Swapping side chains in an antibody Fv against a bacterial ABM domain-containing protein

The starting design is an antibody Fv that sits across strands, loops and helices of its target, a bacterial ABM domain-containing protein. Every structure and binding outcome here comes from computational prediction rather than measurement.

Target sequence: MIRIVKMTFKEDKVDEFLKIFNQNKNQIRNFEGVEALELLNDKDNSNIFFTYSTWKSEEHLNNYRNSALFNTVWNSTKVLFSGKAEAWSVEKVTREKGQGTRARDKGQVAKRNTSTGSV

Starting design: VH: EVQLVESGGGLVQPGGSLRLSCAASGFTFKYDLSNWVRQAPGKGLEWVGQIIEKTSGYTTHYAESVKGRFTISRDDSKNSLYLQMNSLKTEDTAVYYCAREVIINGLSIYWGQGTTVTVSS VL: DIVMTQTPLSLSVTPGQPASISCKSSQSLKDDFGDIQLNWVLQKPGQSPQRLIYEASNRDSGVPDRFSGSGSGTDFTLKISRVEAEDVGVYYCMQSVSGWTFGQGTKLEIK

Structure prediction before any mutation:
Amino acid sequence: MIRIVKMTFKEDKVDEFLKIFNQNKNQIRNFEGVEALELLNDKDNSNIFFTYSTWKSEEHLNNYRNSALFNTVWNSTKVLFSGKAEAWSVEKVTREKGQGTRARDKGQVAKRNTSTGSV
Amino acid sequence: EVQLVESGGGLVQPGGSLRLSCAASGFTFKYDLSNWVRQAPGKGLEWVGQIIEKTSGYTTHYAESVKGRFTISRDDSKNSLYLQMNSLKTEDTAVYYCAREVIINGLSIYWGQGTTVTVSS
Amino acid sequence: DIVMTQTPLSLSVTPGQPASISCKSSQSLKDDFGDIQLNWVLQKPGQSPQRLIYEASNRDSGVPDRFSGSGSGTDFTLKISRVEAEDVGVYYCMQSVSGWTFGQGTKLEIK
Repeated sequence: MIRIVKMTFKEDKVDEFLKIFNQNKNQIRNFEGVEALELLNDKDNSNIFFTYSTWKSEEHLNNYRNSALFNTVWNSTKVLFSGKAEAWSVEKVTREKGQGTRARDKGQVAKRNTSTGSV
Repeated sequence: EVQLVESGGGLVQPGGSLRLSCAASGFTFKYDLSNWVRQAPGKGLEWVGQIIEKTSGYTTHYAESVKGRFTISRDDSKNSLYLQMNSLKTEDTAVYYCAREVIINGLSIYWGQGTTVTVSS
Repeated sequence: DIVMTQTPLSLSVTPGQPASISCKSSQSLKDDFGDIQLNWVLQKPGQSPQRLIYEASNRDSGVPDRFSGSGSGTDFTLKISRVEAEDVGVYYCMQSVSGWTFGQGTKLEIK
């Protein structure tokens, strides 16, 4: 599964964020269940960044979000924001026709405006 | 220094329309979550809706009581937030506040002084 | 829809005494990142609302330390250790996980 996190930083705090990310990226990348980790920068907004990460399962992502590593990195990162972070948990579309139904389970729509990032 | 000033309130008949504005000064609001909140006479606070910032697509969300009748918009070049109210009902009579949630030196919400809307025959 | 329930709806307090307001949510207010999206808002007589507490326990800038918030999951408390005359008004809990939702309000009066 893929996790995308959008973070909007104070413009004068971008270098501080990059330092924190670079100091921790290897530990995050090597966390149990992480298959890939990328940091992306918005082409038109130099203070907007995305993490793009691939996970074995949602359970592995949840284990990371409950970890001391996440808590430390997130608490040091979120103080640098100028806007609220947003996150999406998504699946790669690999089926073209007539297979499987996506169940829309109760109450899981429109969480974007209250989400905070996984760094 | 940061100030939000609502305007555009007044007396309107049921079924009518009104447009509220919220002008900001002392800070350039760009990455904030912008909200409208109302308070009927002698009642508590009721959230009306919100609009998200430009880089998240200006997505809007509304309370069920106003969905389909009210539209929130923003113009970042004018540092302003708007509420278009259509098909007004007497139940919409309230003081309307704008409230902008922003991170300056920690998480903050700035509130305007309110503008009064009265929907009456 | 998240429902926010406050108790009591009215409080009358002697100056210098403590006050406590309870707020219960119909579901967890913990977001995707473990942050609790529970706020406390005060509206003083004749004034616009102002936030006192965010993320359940963090005081906003300029809020006196006699105000403290606590709680997790669905049960939250605002405490005023020593009520002063300027604390008069209506206190609301507010969730900010999915839009905003206010509790009914608790009117604090001095007796």

Numbering runs sequentially along each chain, with no antibody scheme applied. In CDR-H1, heavy Y31 rests on target T8 and S82, and heavy L33 on target K84. CDR-H2 makes polar contacts with target K6 and E86, while CDR-H3 covers target F81 through K84. In CDR-L1, light F33 lies against target W74, A87 and the C-terminal tail. Light D32 pairs with target R3, and light D35 and E55 with target K78.

Step 1 is heavy S56D, which is predicted to reduce binding in this Fv. The CDR-H2 serine hydrogen-bonds to both target K6 and E86, whereas the aspartate variant cannot be placed reliably on the target. A hydroxyl can serve a positive and a negative neighbor at once. A carboxylate might suit the lysine but would probably repel the glutamate. The serine stays.

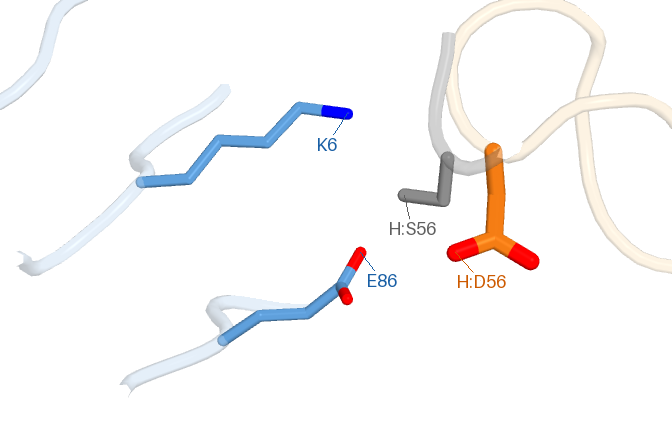
Heavy S56D, with the old side chain in gray, the new one in orange, and target K6 and E86 in blue. The close-ups each come from a single predicted structure, whose polar contacts are dashed; some don't hold up in repeat predictions, and the text doesn't count them.

Step 2 tries heavy Q50M/E53R/E101V, and the modeling suggests that it greatly loosens binding relative to the start. Heavy Q50 has no lasting contact, but heavy E53 forms a salt bridge with target K6, and heavy E101 with target K84. The variant has no dependable pose. Facing two lysines with an arginine and a valine is a plausible problem, although the three swaps cannot be judged separately.

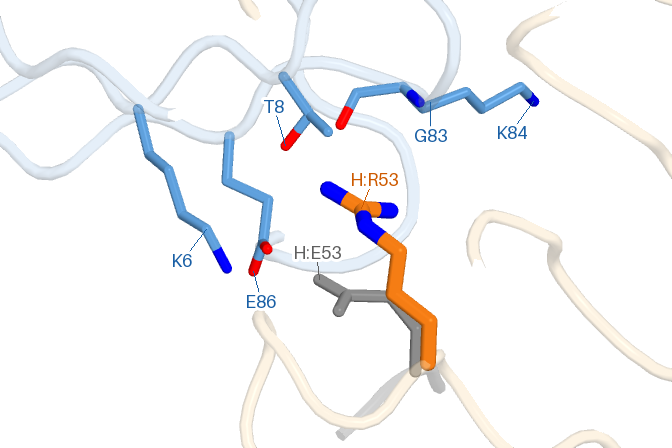
Heavy E53R, laid onto the earlier design's pose, near target K6, T8, K84 and E86.

In step 3, heavy Q50H with light D35M/G99P gives a predicted grip that is looser than before. Light D35 originally hydrogen-bonds to target W74 and pairs with target K78, while light G99 in CDR-L3 only grazes target T114. Methionine cannot keep that charge pair, and proline restricts the backbone. Either could matter, as could the histidine, but the variant's placement is too uncertain to tell. The start remains the best design so far.

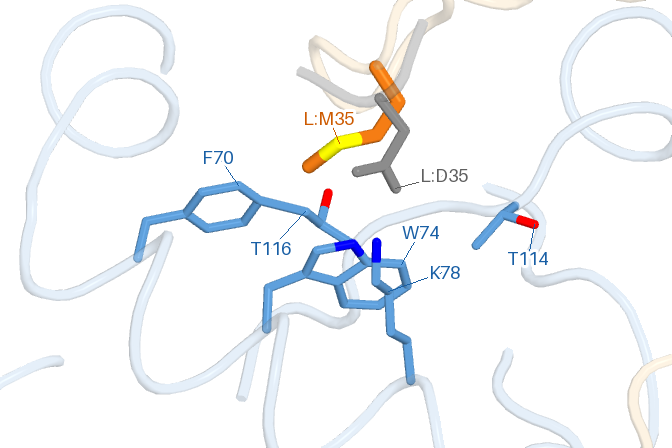
Light D35M with target F70, W74 and K78.

The step 4 variant, heavy L33W, is expected to bind far more avidly than the start. The leucine lies against target K84 alone, while tryptophan spans target K84 and E86, and the Fv settles into a shifted pose. Both of these strand residues have hydrocarbon stems beneath their charged tips, and the broad indole probably covers them better. Heavy W33 is carried forward.

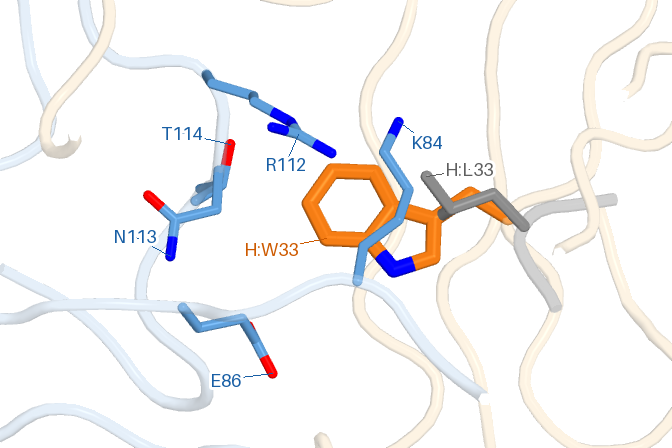
Heavy L33W with target K84, E86 and R112 through T114.

Step 5, light D31W, is computed to be strongly affinity-lowering. This CDR-L1 aspartate has no regular partner, and the tryptophan merely brushes target A85. The pose moves, and light F33 picks up packing against target F70, which evidently does not compensate. The large ring may disturb how the loop sits without finding a surface of its own. The swap is dropped.

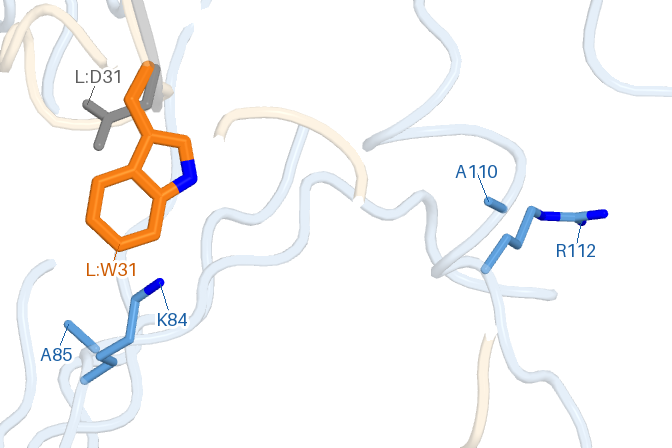
Light D31W with target K84, A85, A110 and R112.

Step 6, heavy E101Q, reduces predicted binding. Glutamine still lies against target K84, but a hydrogen bond replaces the salt bridge and the pose shifts. Because the two side chains are nearly the same shape, this is a fairly clean sign that the negative charge itself helps in CDR-H3. The glutamate stays.

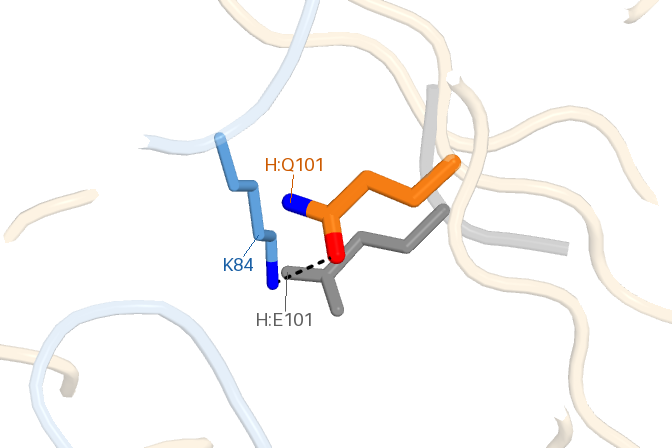
Heavy E101Q beside target K84.

Step 7 combines heavy E53N/S56M with light D35N, and the modeling points to much looser binding than in the best design so far. The swaps remove the charges that pair with target K6 and K78, along with the hydroxyl linking target K6 and E86. No trustworthy pose emerges. Weakening polar contacts on both chains at once is a likely explanation, but each swap's share is unknown.

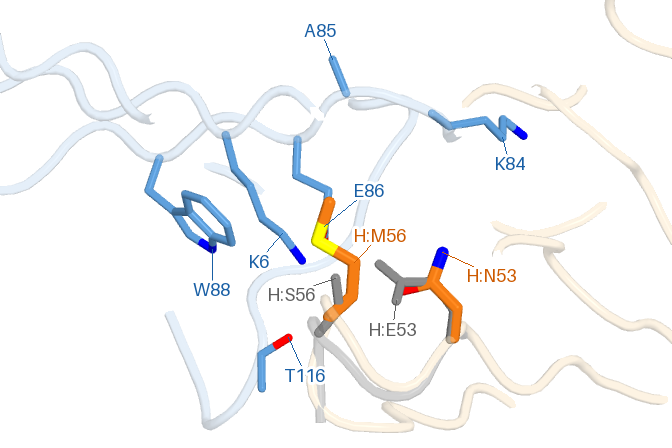
Heavy E53N/S56M, laid onto the earlier design's pose, near target K6, K84, E86 and W88.

With heavy E53P in step 8, the modeled grip is about as tight as before. Proline gives up the salt bridge to target K6 and makes no consistent contact. The pose shifts, and heavy T55 also loses a hydrogen bond to that lysine. However, the glutamate sits close to the like-charged target E86, so removing it may relieve enough repulsion to offset those losses. With no clear gain, heavy E53 is retained.

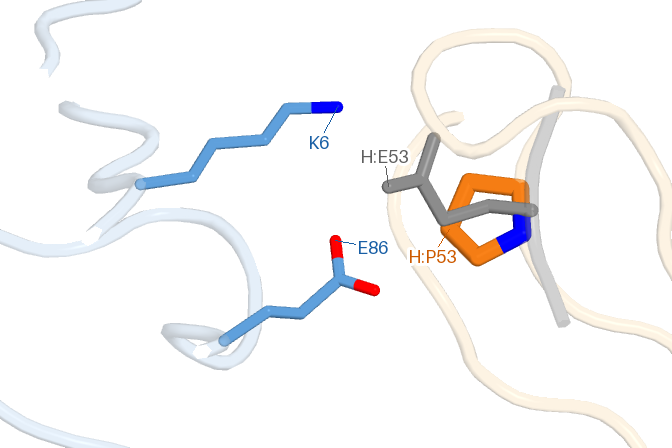
Heavy E53P with target K6 and E86.

The step 9 variant, heavy I52K, is predicted to bind more avidly than the best design so far. In the current pose, this CDR-H2 isoleucine only skims target T114. Lysine instead forms a salt bridge with target E86. An underused position thus gains a charged partner, and the positive charge may also ease the repulsion between heavy E53 and target E86. Heavy K52 is carried forward alongside W33.

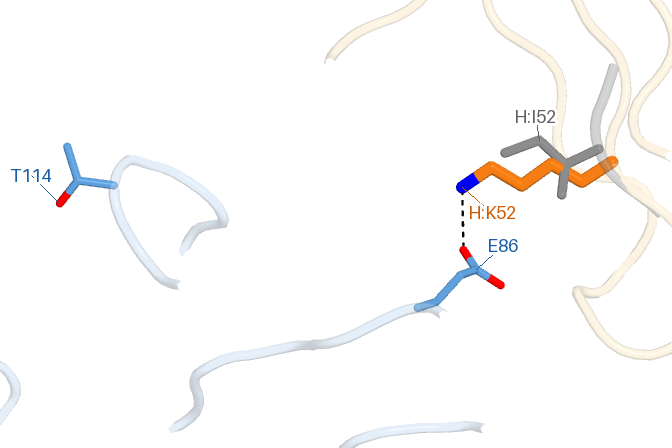
Heavy I52K with target E86 and T114.

Step 10, heavy W33T, comes out as sharply affinity-lowering in the prediction. Tryptophan covers target K84 and E86, whereas threonine hardly reaches the lysine. Heavy E53 is no longer close to target E86, but any relief from that is outweighed. Together with the leucine comparison, this argues that the position needs a large packing surface, and tryptophan stays.

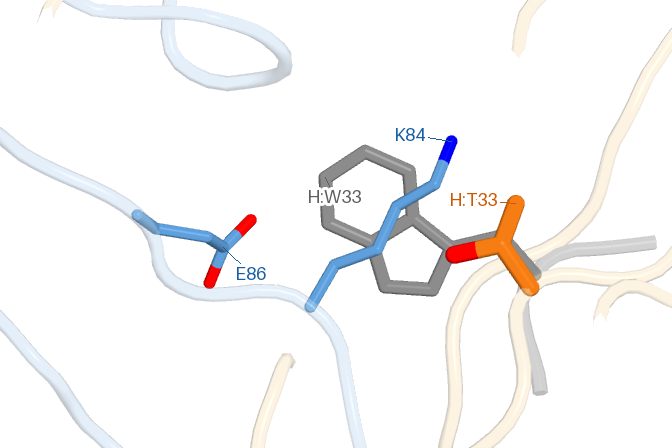
Heavy W33T with target K84 and E86.

Step 11, heavy I104K, leaves predicted binding essentially unaltered. The CDR-H3 isoleucine makes glancing contact with target K10, and the lysine variant has a backbone hydrogen bond to it. Isoleucine makes that kind of bond in the starting design too, so the new side chain probably adds little of its own. The swap is not kept.

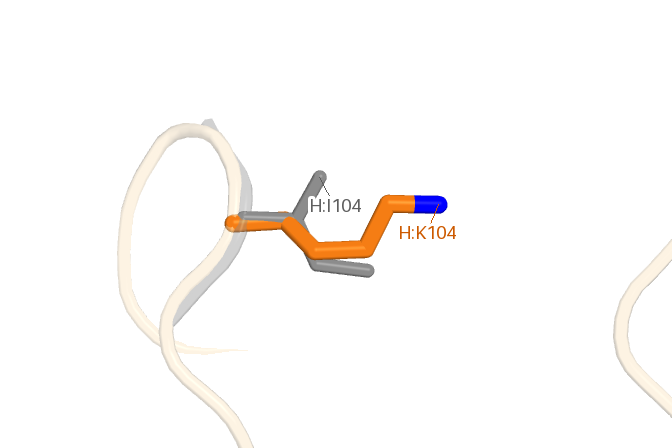
Heavy I104K, with no target residue near enough to be drawn.

For step 12, heavy Y31H/E101Q/I103Q, the modeled complex suggests far weaker binding than in the best design so far. Heavy Y31 lies on target T8 and S82 and hydrogen-bonds to target N47, while histidine offers only a hydrogen bond to target S82. Heavy Q101 scarcely meets target K84, and heavy Q103 leans on that lysine instead of covering target F81, S82 and G83. Heavy E101Q is already unfavorable alone in step 6, and the lost packing plausibly adds to the cost.

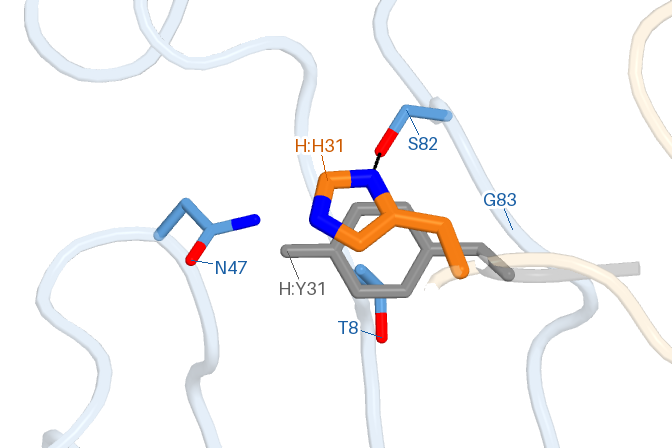
Heavy Y31H with target T8, N47, S82 and G83.

Step 13 pairs heavy Y31Q/S56Q with light D32S, and the expected grip is much looser than before. Light D32 has a salt bridge to target R3, lies against target A87 and T116, and shares a backbone hydrogen bond with target G117. Serine removes its charge, while the heavy swaps remove the ring over target T8 and the hydroxyl between target K6 and E86. The variant finds no convincing placement, so the contacts cannot show which loss matters most.

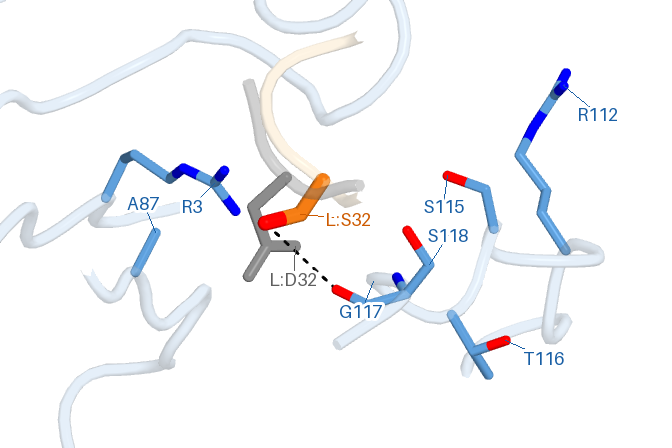
Light D32S with target R3, A87, T116 and G117.

The step 14 variant, heavy I103Y with light D31N/G34N, is predicted to bind more avidly than the best design so far. Tyrosine keeps the isoleucine's packing on target F81, S82 and G83 and extends it to target K84. Light N34 hydrogen-bonds to target N66 and the backbone of target R65, where glycine has no stable contact. Light position 31 remains without a partner. The pose shifts, and light D32 gains a backbone hydrogen bond to target R3. Wider packing and the new bonds to the helix could both contribute, but no swap is isolated. All three are carried forward.

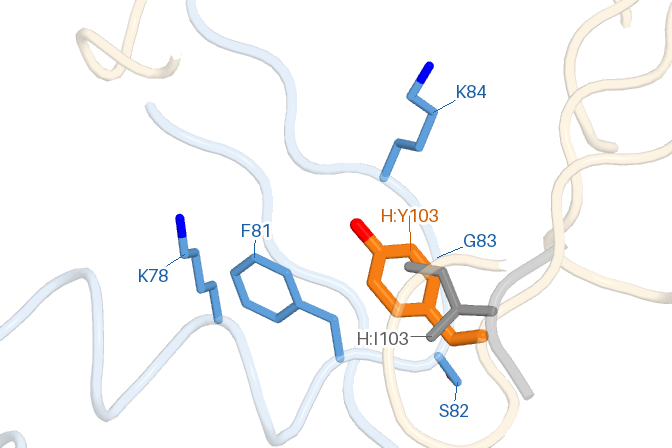
Heavy I103Y with target K78 and F81 through K84.

Step 15, heavy W33Y/E53Q/T55G, is computed to lower affinity by a wide margin. Tyrosine reaches target K84 but not E86, and glutamine trades the salt bridge to target K6 for a faint touch on target T8. Glycine keeps the backbone bond to target K6 but loses threonine's other hydrogen bond to it and its packing on target I48. The pose shifts too, with heavy K52 losing its salt bridge to target E86 and heavy S56 its bond to target K6. These contacts seem to depend on one another, and the set is dropped.

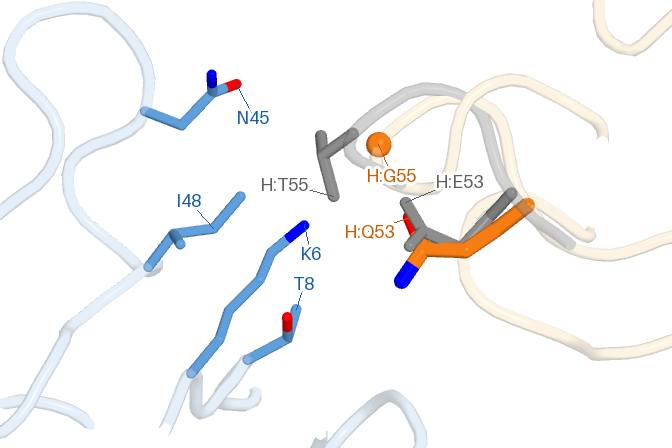
Heavy E53Q/T55G with target K6, T8, N45 and I48.

The best design overall is the one from step 14, carrying heavy L33W/I52K/I103Y and light D31N/G34N. It is predicted to bind far better than the start, and its interface is modeled with confidence.

Final design: VH: EVQLVESGGGLVQPGGSLRLSCAASGFTFKYDWSNWVRQAPGKGLEWVGQIKEKTSGYTTHYAESVKGRFTISRDDSKNSLYLQMNSLKTEDTAVYYCAREVYINGLSIYWGQGTTVTVSS VL: DIVMTQTPLSLSVTPGQPASISCKSSQSLKNDFNDIQLNWVLQKPGQSPQRLIYEASNRDSGVPDRFSGSGSGTDFTLKISRVEAEDVGVYYCMQSVSGWTFGQGTKLEIK

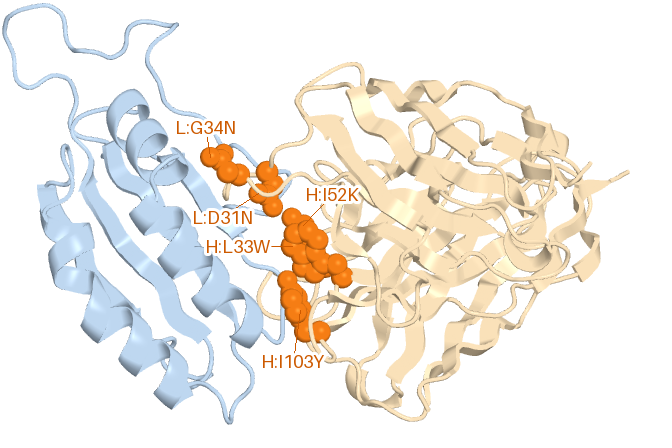
The whole final complex, with the target in pale blue, the binder in pale orange, and side chains that differ from the start as orange spheres.

For this target, the predictions favor broad packing and matched charges around target K6, K84 and E86. Single swaps give the clearest support to tryptophan at heavy 33, lysine at heavy 52, a small hydroxyl at heavy 56 and an acid at heavy 101. Combined swaps point less firmly to tyrosines at heavy 31 and 103, threonine at heavy 55, asparagine at light 34, and acids at light 32 and 35 facing target R3 and K78. Light F33 and E55 also sit in the interface but are never varied, while heavy 53 and 104 each tolerate the one lone swap tried. The predictions argue against a smaller side chain at heavy 33, an acid at heavy 56, a bulky ring at light 31, and stripping several polar contacts at once.